Client: An arginine juts from a helix in the middle of this site on the mycobacterial terminase small subunit. What surrounds it, and what are we starting with?

The target: MPRGLGTEGQKLWKGIVGEFDLGAEPHKVRILSDACATADVIKRLDDAARKAPLTVKGSMGQEVINPLIAQAQTARGQLAQLLGRLNFAGQDDD

The starting minibinder, 84 residues long: DRSERRIRFVLKLAILLLEALVEDYGDLFSNVFRRAANDDDDDDDDAESISYILDYLFSSFFDNVENILDFLVNAIEAIREEER

A model of the two together, with the target as the first chain:
């Protein structure tokens, strides 16, 4: 398990390696590590956004969604994409 | 058997992602409604801002639900196709 994972990253790591053996596939281990780190980033962004305003002023004075909220939603999309790249059906014994 | 176990795991993972999403957006929507409730002493532009925020939150919520469902469906189809 990569060092430095927070609570959310560790939960995701343990869940996946408990069901899938990734030892022979280092690229999938890298993808899983990135997914776990992304889960931690989402948690940090959500926690920060809870303490910040929902919107900020844009460059033209218009009200826009706080970048912390927007980046959290982008990271959620990235997490789903990373999990999709693990290709759970690509296990060698099936 | 193995394919069935993998499908259950992928489903469990999708449910965990969805639960986290719902919890997060629940907090965001509560924040919006709290802002709306505290807007009694402010002007009309806050109502327009709340509408904008709600539109963003609903749109991004359903986009993320779609991403999770796409992951789930594609993973299940791949597992079933390998089984044949």
């Amino acid at each position: 398990m990569p060092r430095g994972l927070g609570t959310e990253g560790q939960k995701l790591w343990k869940g996946i390696v408990g069901e899938f053996d990734l030892g022979a596939e280092p690229h999938k281990v890298r993808i899983l590590s990135d997914a776990c780190a992304t889960a931690d980033v989402i948690k940090r962004l959500d926690d920060a956004a809870r303490k910040a305003p929902l919107t900020v002023k844009g460059s033209m004075g218009q009200e826009v969604i706080n970048p912390l909220i927007a980046q959290a939603q982008t990271a959620r999309g990235q997490l789903a994409q990373l999990l999709g790249r693990l290709n759970f059906a690509g296990q060698d014994d099936d | 058997d193995r394919s069935e176990r993998r499908i259950r795991f992928v489903l469990k993972l999708a449910i965990l992602l969805l639960e986290a999403l719902v919890e997060d957006y629940g907090d965001l929507f509560s924040n919006v409604f709290r802002r709306a409730a505290n807007d009694d002493d402010d002007d009309d532009d806050d109502a327009e801002s709340i509408s904008y925020i709600l539109d963003y939150l609903f749109s991004s919520f359903f986009d993320n639900v779609e991403n999770i469902l796409d992951f789930l469906v594609n993973a299940i189809e791949a597992i079933r196709e390998e089984e044949r």

Consultant: That is the target's R76, with D46 and Q73 nearby. To one side lies a hydrophobic patch including F20, L83 and F88; to the other, L54, I65 and I69. The binder lays two helices across all three areas. Every structure and effect here comes from computational prediction, with no binding measurements behind it. Each mutant is compared with the reference, the best design so far.

Client: The binder's I53 rests against the target's L54, T55 and I65, while A78 grazes A89. Before I order I to A at position 53 with A to H at position 78, do they hurt binding?

Consultant: Yes, predicted binding suffers. A53 reaches only L54, H78 finds no lasting partner, and the binder's R35 loses its salt bridge to E63. Lost hydrophobic packing is a plausible cause, though the two mutations aren't separated.

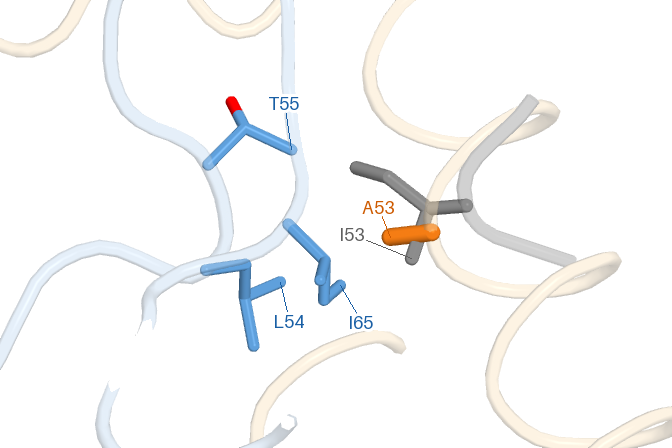
I to A at position 53 beside the target's L54, T55 and I65, with the old side chain gray, the new one orange and target residues blue. The close-ups each come from a single predicted structure, whose polar contacts are dashed; some don't hold up in repeat predictions, and the text doesn't count them.

Client: The binder's N67 skims G77 and A80, and E82 skims A89. Will N to Q at position 67 with E to A at position 82 engage the target more strongly?

Consultant: No, about as strongly, in the prediction. Q67 settles against G77 and A82 against A89, but these small contacts apparently add little.

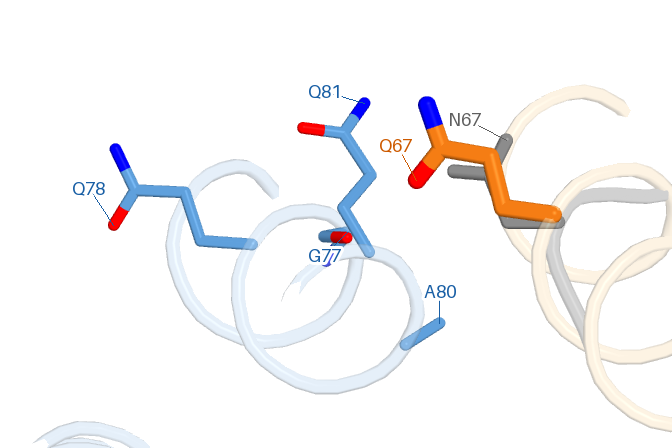
N to Q at position 67, near the target's G77, A80 and Q81.

Client: The binder's R6 leans on the target's F20. What is R to S at position 6 likely to do, alongside E to L at position 82, next to A89?

Consultant: Likely nothing to predicted binding. S6 still meets F20 and L82 lies against A89, while the binder's L13 and I53 lose touch with L83 and L54. Arginine's length and charge seem dispensable here.

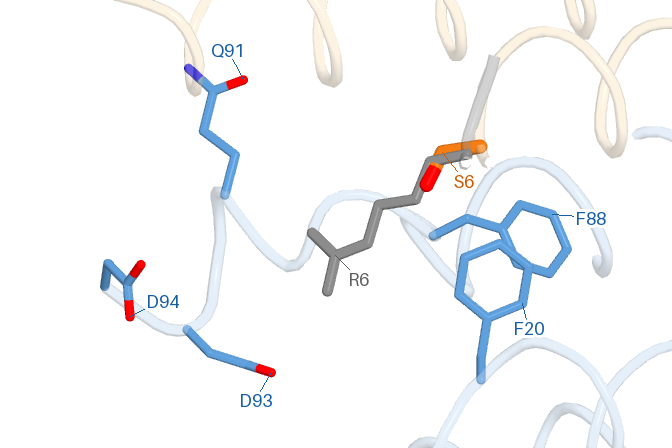
R to S at position 6, near the target's F20 and F88.

Client: L28, on the binder's first helix, sits against the target's I69. L to I at position 28: keep or toss?

Consultant: Toss; predicted binding worsens. I28 leaves I69 and only brushes L54. Isoleucine is just as hydrophobic but branches closer to the backbone, so this spot probably needs leucine's shape.

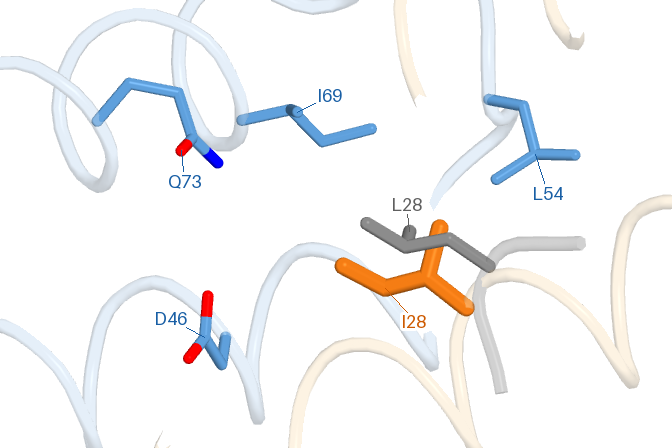
L to I at position 28, near the target's L54 and I69.

Client: The binder's N31 lies against L54, and S60 lightly touches Q73. Would N to I at position 31 with S to H at position 60 hurt binding?

Consultant: No, the pair is predicted to be essentially neutral. I31 keeps the L54 contact, while H60 has no stable partner. Elsewhere the binder's A75 meets F88, but Y52 loses its hydrogen bond to the I65 backbone. Gains and losses may cancel.

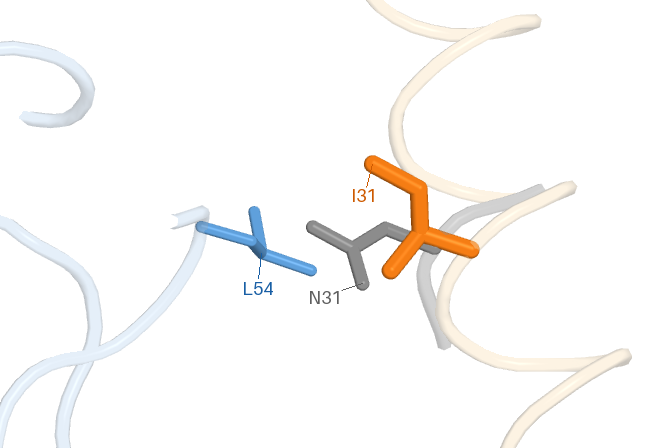
N to I at position 31 beside the target's L54, with the old binder superimposed on the new pose.

Client: Back to the binder's R6, against F20. Will R to N at position 6, alone, strengthen binding?

Consultant: No, computed binding stays about the same. N6 also rests on F20, suggesting that quite different side chains can cover this edge of the patch.

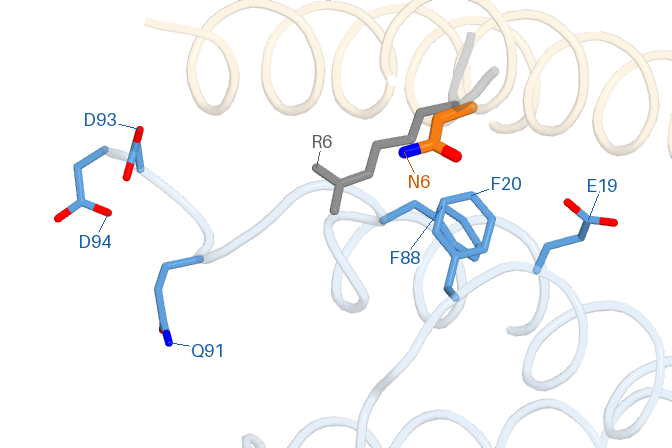
R to N at position 6, near the target's E19, F20 and F88.

Client: The binder's R35 forms a salt bridge with the target's E63. What should I expect from R to K at position 35?

Consultant: Likely no change in predicted binding. Lysine keeps the positive charge and the bridge. The binder's D27 loses its own bridge to R50, at no evident cost.

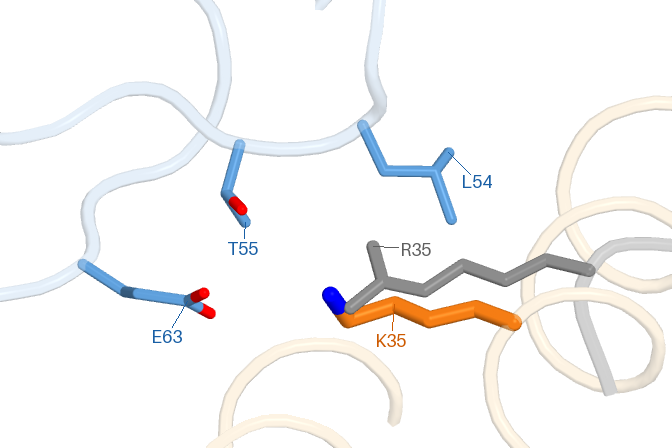
R to K at position 35, near the target's L54, T55 and E63.

Client: The binder's D24 forms a salt bridge with R76 and also presses against D46. D to S at position 24: keep or toss?

Consultant: Keep; predicted binding improves, and this becomes the reference. S24 hydrogen-bonds to both D46 and R76. Aspartate put a negative charge against another negative charge, whereas a hydroxyl can donate and accept hydrogen bonds. Relieving that repulsion probably outweighs losing the bridge.

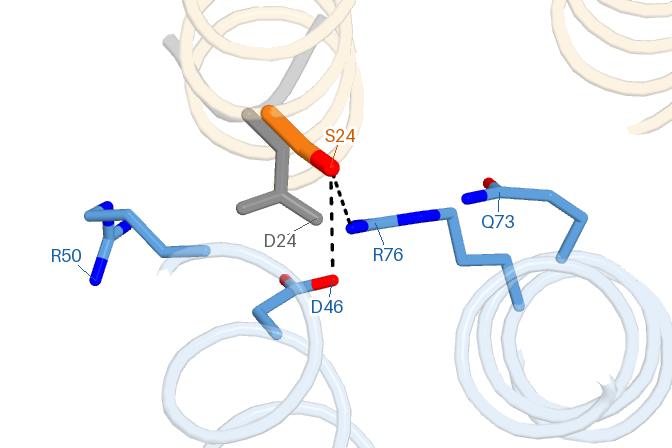
D to S at position 24, among the target's D46, R50, Q73 and R76.

Client: The binder still has R6 on F20, and A20 just reaches R76. Before I order R to L at position 6 with A to G at position 20, do they hurt binding?

Consultant: No, they are predicted to help, and both enter the reference. L6 lies against the target's F20, and the G20 backbone hydrogen-bonds to R76, while S24 gives up its bond to that arginine. Leucine suits an aromatic neighbor, and removing a methyl may let R76 approach the backbone, but neither mutation can be credited alone.

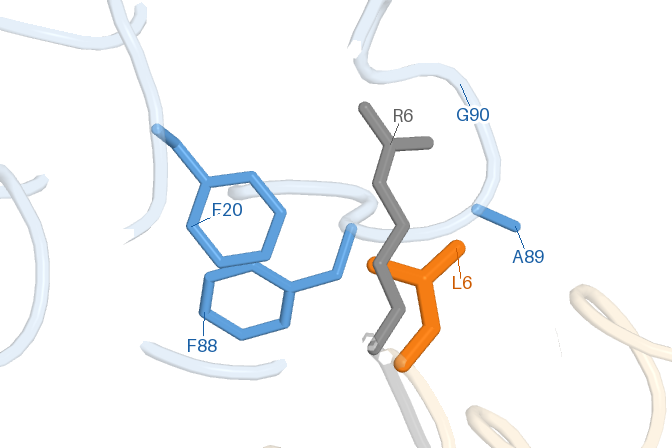
R to L at position 6, near the target's F20 and F88.

Client: With the binder's L6 on F20 and L21 grazing R76, will L to N at position 6 plus L to T at position 21 bind more strongly?

Consultant: No, about as strongly, as modelled. N6 keeps the F20 contact, T21 also only grazes R76, and G20 loses its backbone bond. The reference stands.

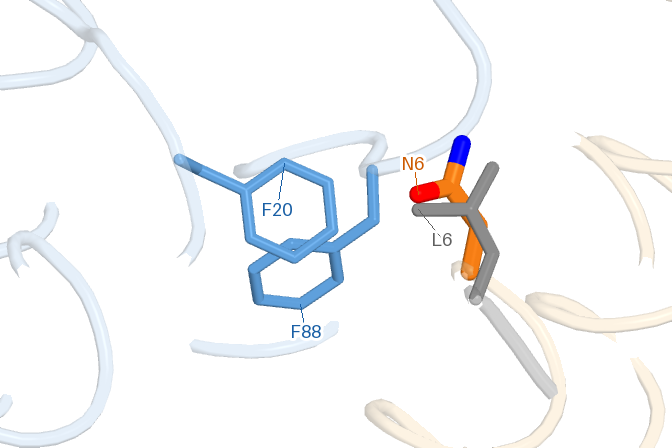
L to N at position 6, beside the target's F20 and F88.

Client: In the reference, L21 still grazes R76 and S60 now rests on Q73. What is L to T at position 21 with S to A at position 60 likely to do?

Consultant: Likely enhance binding, the prediction says, so this is the new reference. T21 now lies against R76, and A60 stays on Q73. The binder's S24 regains its bond to R76, D63 hydrogen-bonds to Q73, and N64 to the Q73 backbone. The smaller side chains may let these polar groups settle together, though neither mutation is isolated.

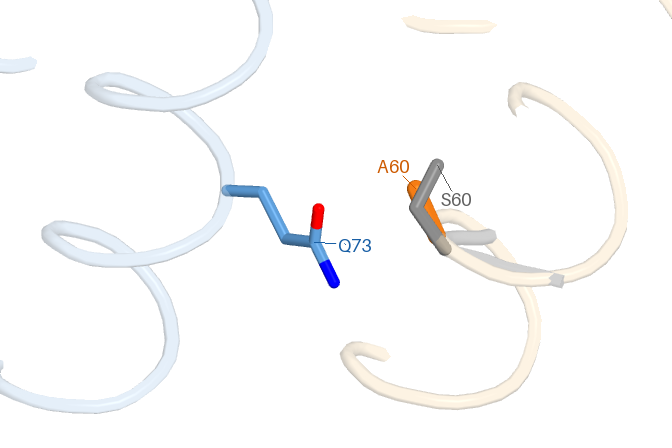
S to A at position 60, beside the target's Q73.

Client: The binder's A60 contacts Q73, and N67 now contacts G77. A to S at position 60 with N to R at position 67: keep or toss?

Consultant: Toss; computed binding worsens. Both new residues keep those partners, but the binder's N64 no longer packs against Q73. Restoring serine may undo some of the earlier gain, or arginine may be unwelcome so near the target's R76.

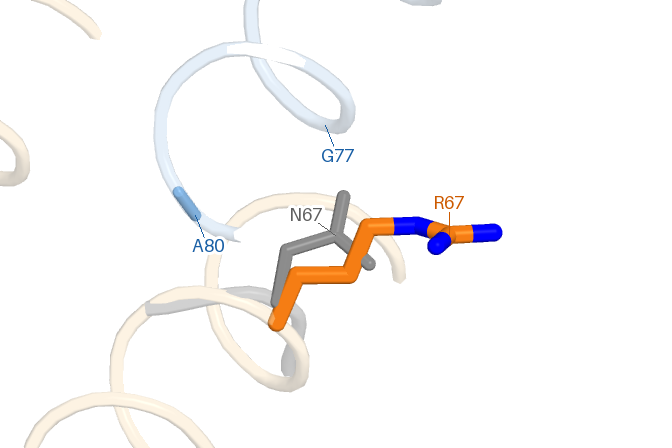
N to R at position 67, near the target's G77 and A80.

Client: The binder's G20 backbone bonds to R76, and N31 sits on L54. Do G to D at position 20 and N to K at position 31 hurt binding?

Consultant: No, they are essentially neutral in the prediction. D20 forms a salt bridge with R76 but comes near the like-charged D46, perhaps offsetting the benefit. K31 stays on L54 and hydrogen-bonds to the backbone of A49, R50 and A52, without a net gain.

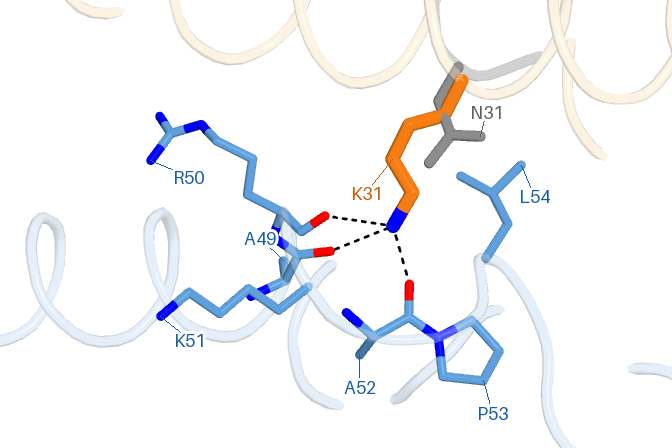
N to K at position 31, beside the target's A49, R50, A52 and L54.

Client: The binder's L6 covers F20, and S49 hydrogen-bonds to E63. Will L to N at position 6 with S to T at position 49 engage the target more strongly?

Consultant: No, predicted binding is about level. N6 keeps F20 and adds a hydrogen bond to the F88 backbone. T49 touches E63 without the hydrogen bond, and R35 loses its bridge there. Either these changes balance or each matters little.

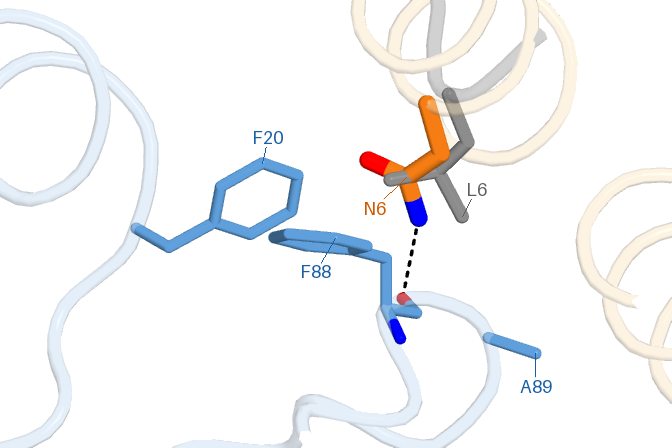
L to N at position 6, near the target's F20, F88 and A89.

Client: Again the binder has L6 on F20 and G20 bonded to R76. What is L to N at position 6 with G to D at position 20 likely to do?

Consultant: Likely nothing, by the prediction. N6 again touches F20 and bonds to the F88 backbone, and D20 again bridges to R76 near D46. Losing both leucine and glycine at no clear cost leaves their earlier joint gain poorly explained by contacts.

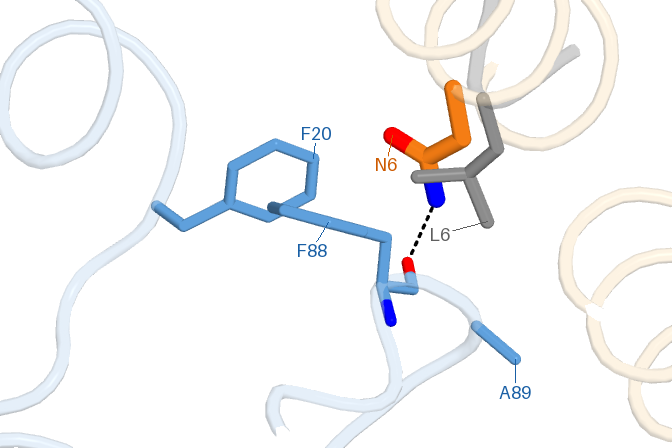
L to N at position 6, with the target's F20, F88 and A89.

Client: The binder's A60 sits on Q73, and I68 brushes A80. A to N at position 60 with I to V at position 68: keep or toss?

Consultant: Toss; binding is predicted to worsen. N60 hydrogen-bonds to Q73, but the binder's Y56 and D63 lose their bonds to it, T21 leaves R76, and V68 has no lasting contact. Asparagine may compete with its neighbors for Q73, though the valine could also contribute.

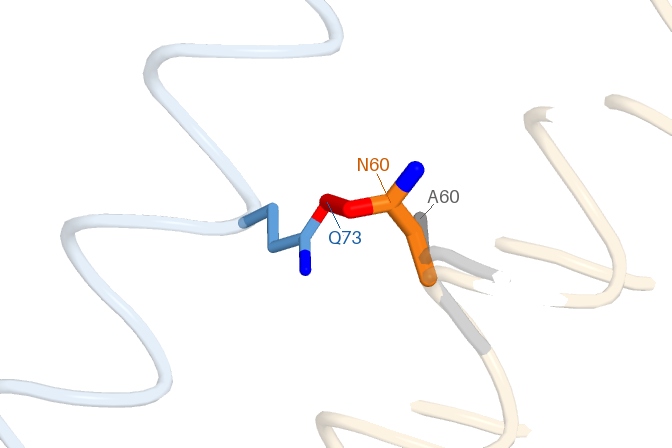
A to N at position 60, beside the target's Q73.

Client: Which design comes out best overall?

Consultant: The one carrying L6, G20, T21, S24 and A60. Its predicted binding is far better than the start's, and its modelled interface is confident.

Its sequence: DRSERLIRFVLKLAILLLEGTVESYGDLFSNVFRRAANDDDDDDDDAESISYILDYLFSAFFDNVENILDFLVNAIEAIREEER

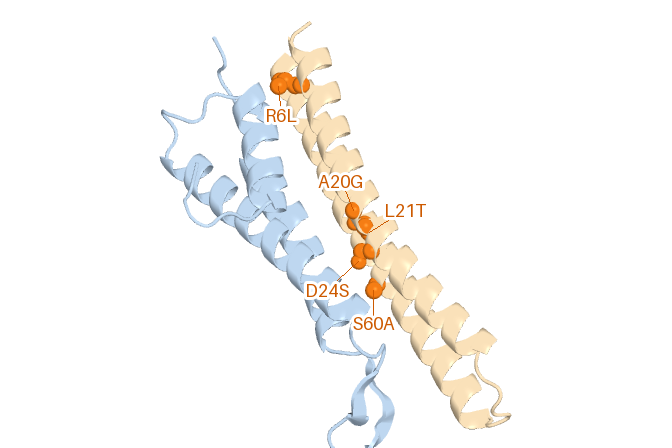
The final complex, with the target pale blue, the binder pale orange and side chains that differ from the start as orange spheres.

Client: So what does this target want from a binder?

Consultant: At the center, the predictions favor a small, neutral hydrogen-bonding residue at binder position 24, between the target's D46 and R76. They also favor G20 and T21 beside R76 and A60 against Q73, with Y56, D63 and N64 supplying hydrogen bonds, although those three mutations only ever helped as members of pairs.

On the flanks, the favored design keeps hydrophobic cover: L28 on I69, I53 on L54, T55 and I65, and F9, L13, L17 and F71 over the patch around F88. Binder positions 6, 31 and 82 appear tolerant, and position 35 takes either arginine or lysine.

The predictions argue against aspartate at 24 and isoleucine at 28 and, less certainly, against alanine at 53, asparagine at 60 or arginine at 67. A new salt bridge or hydrogen bond offers little predicted benefit when it brings like charges together or displaces existing bonds.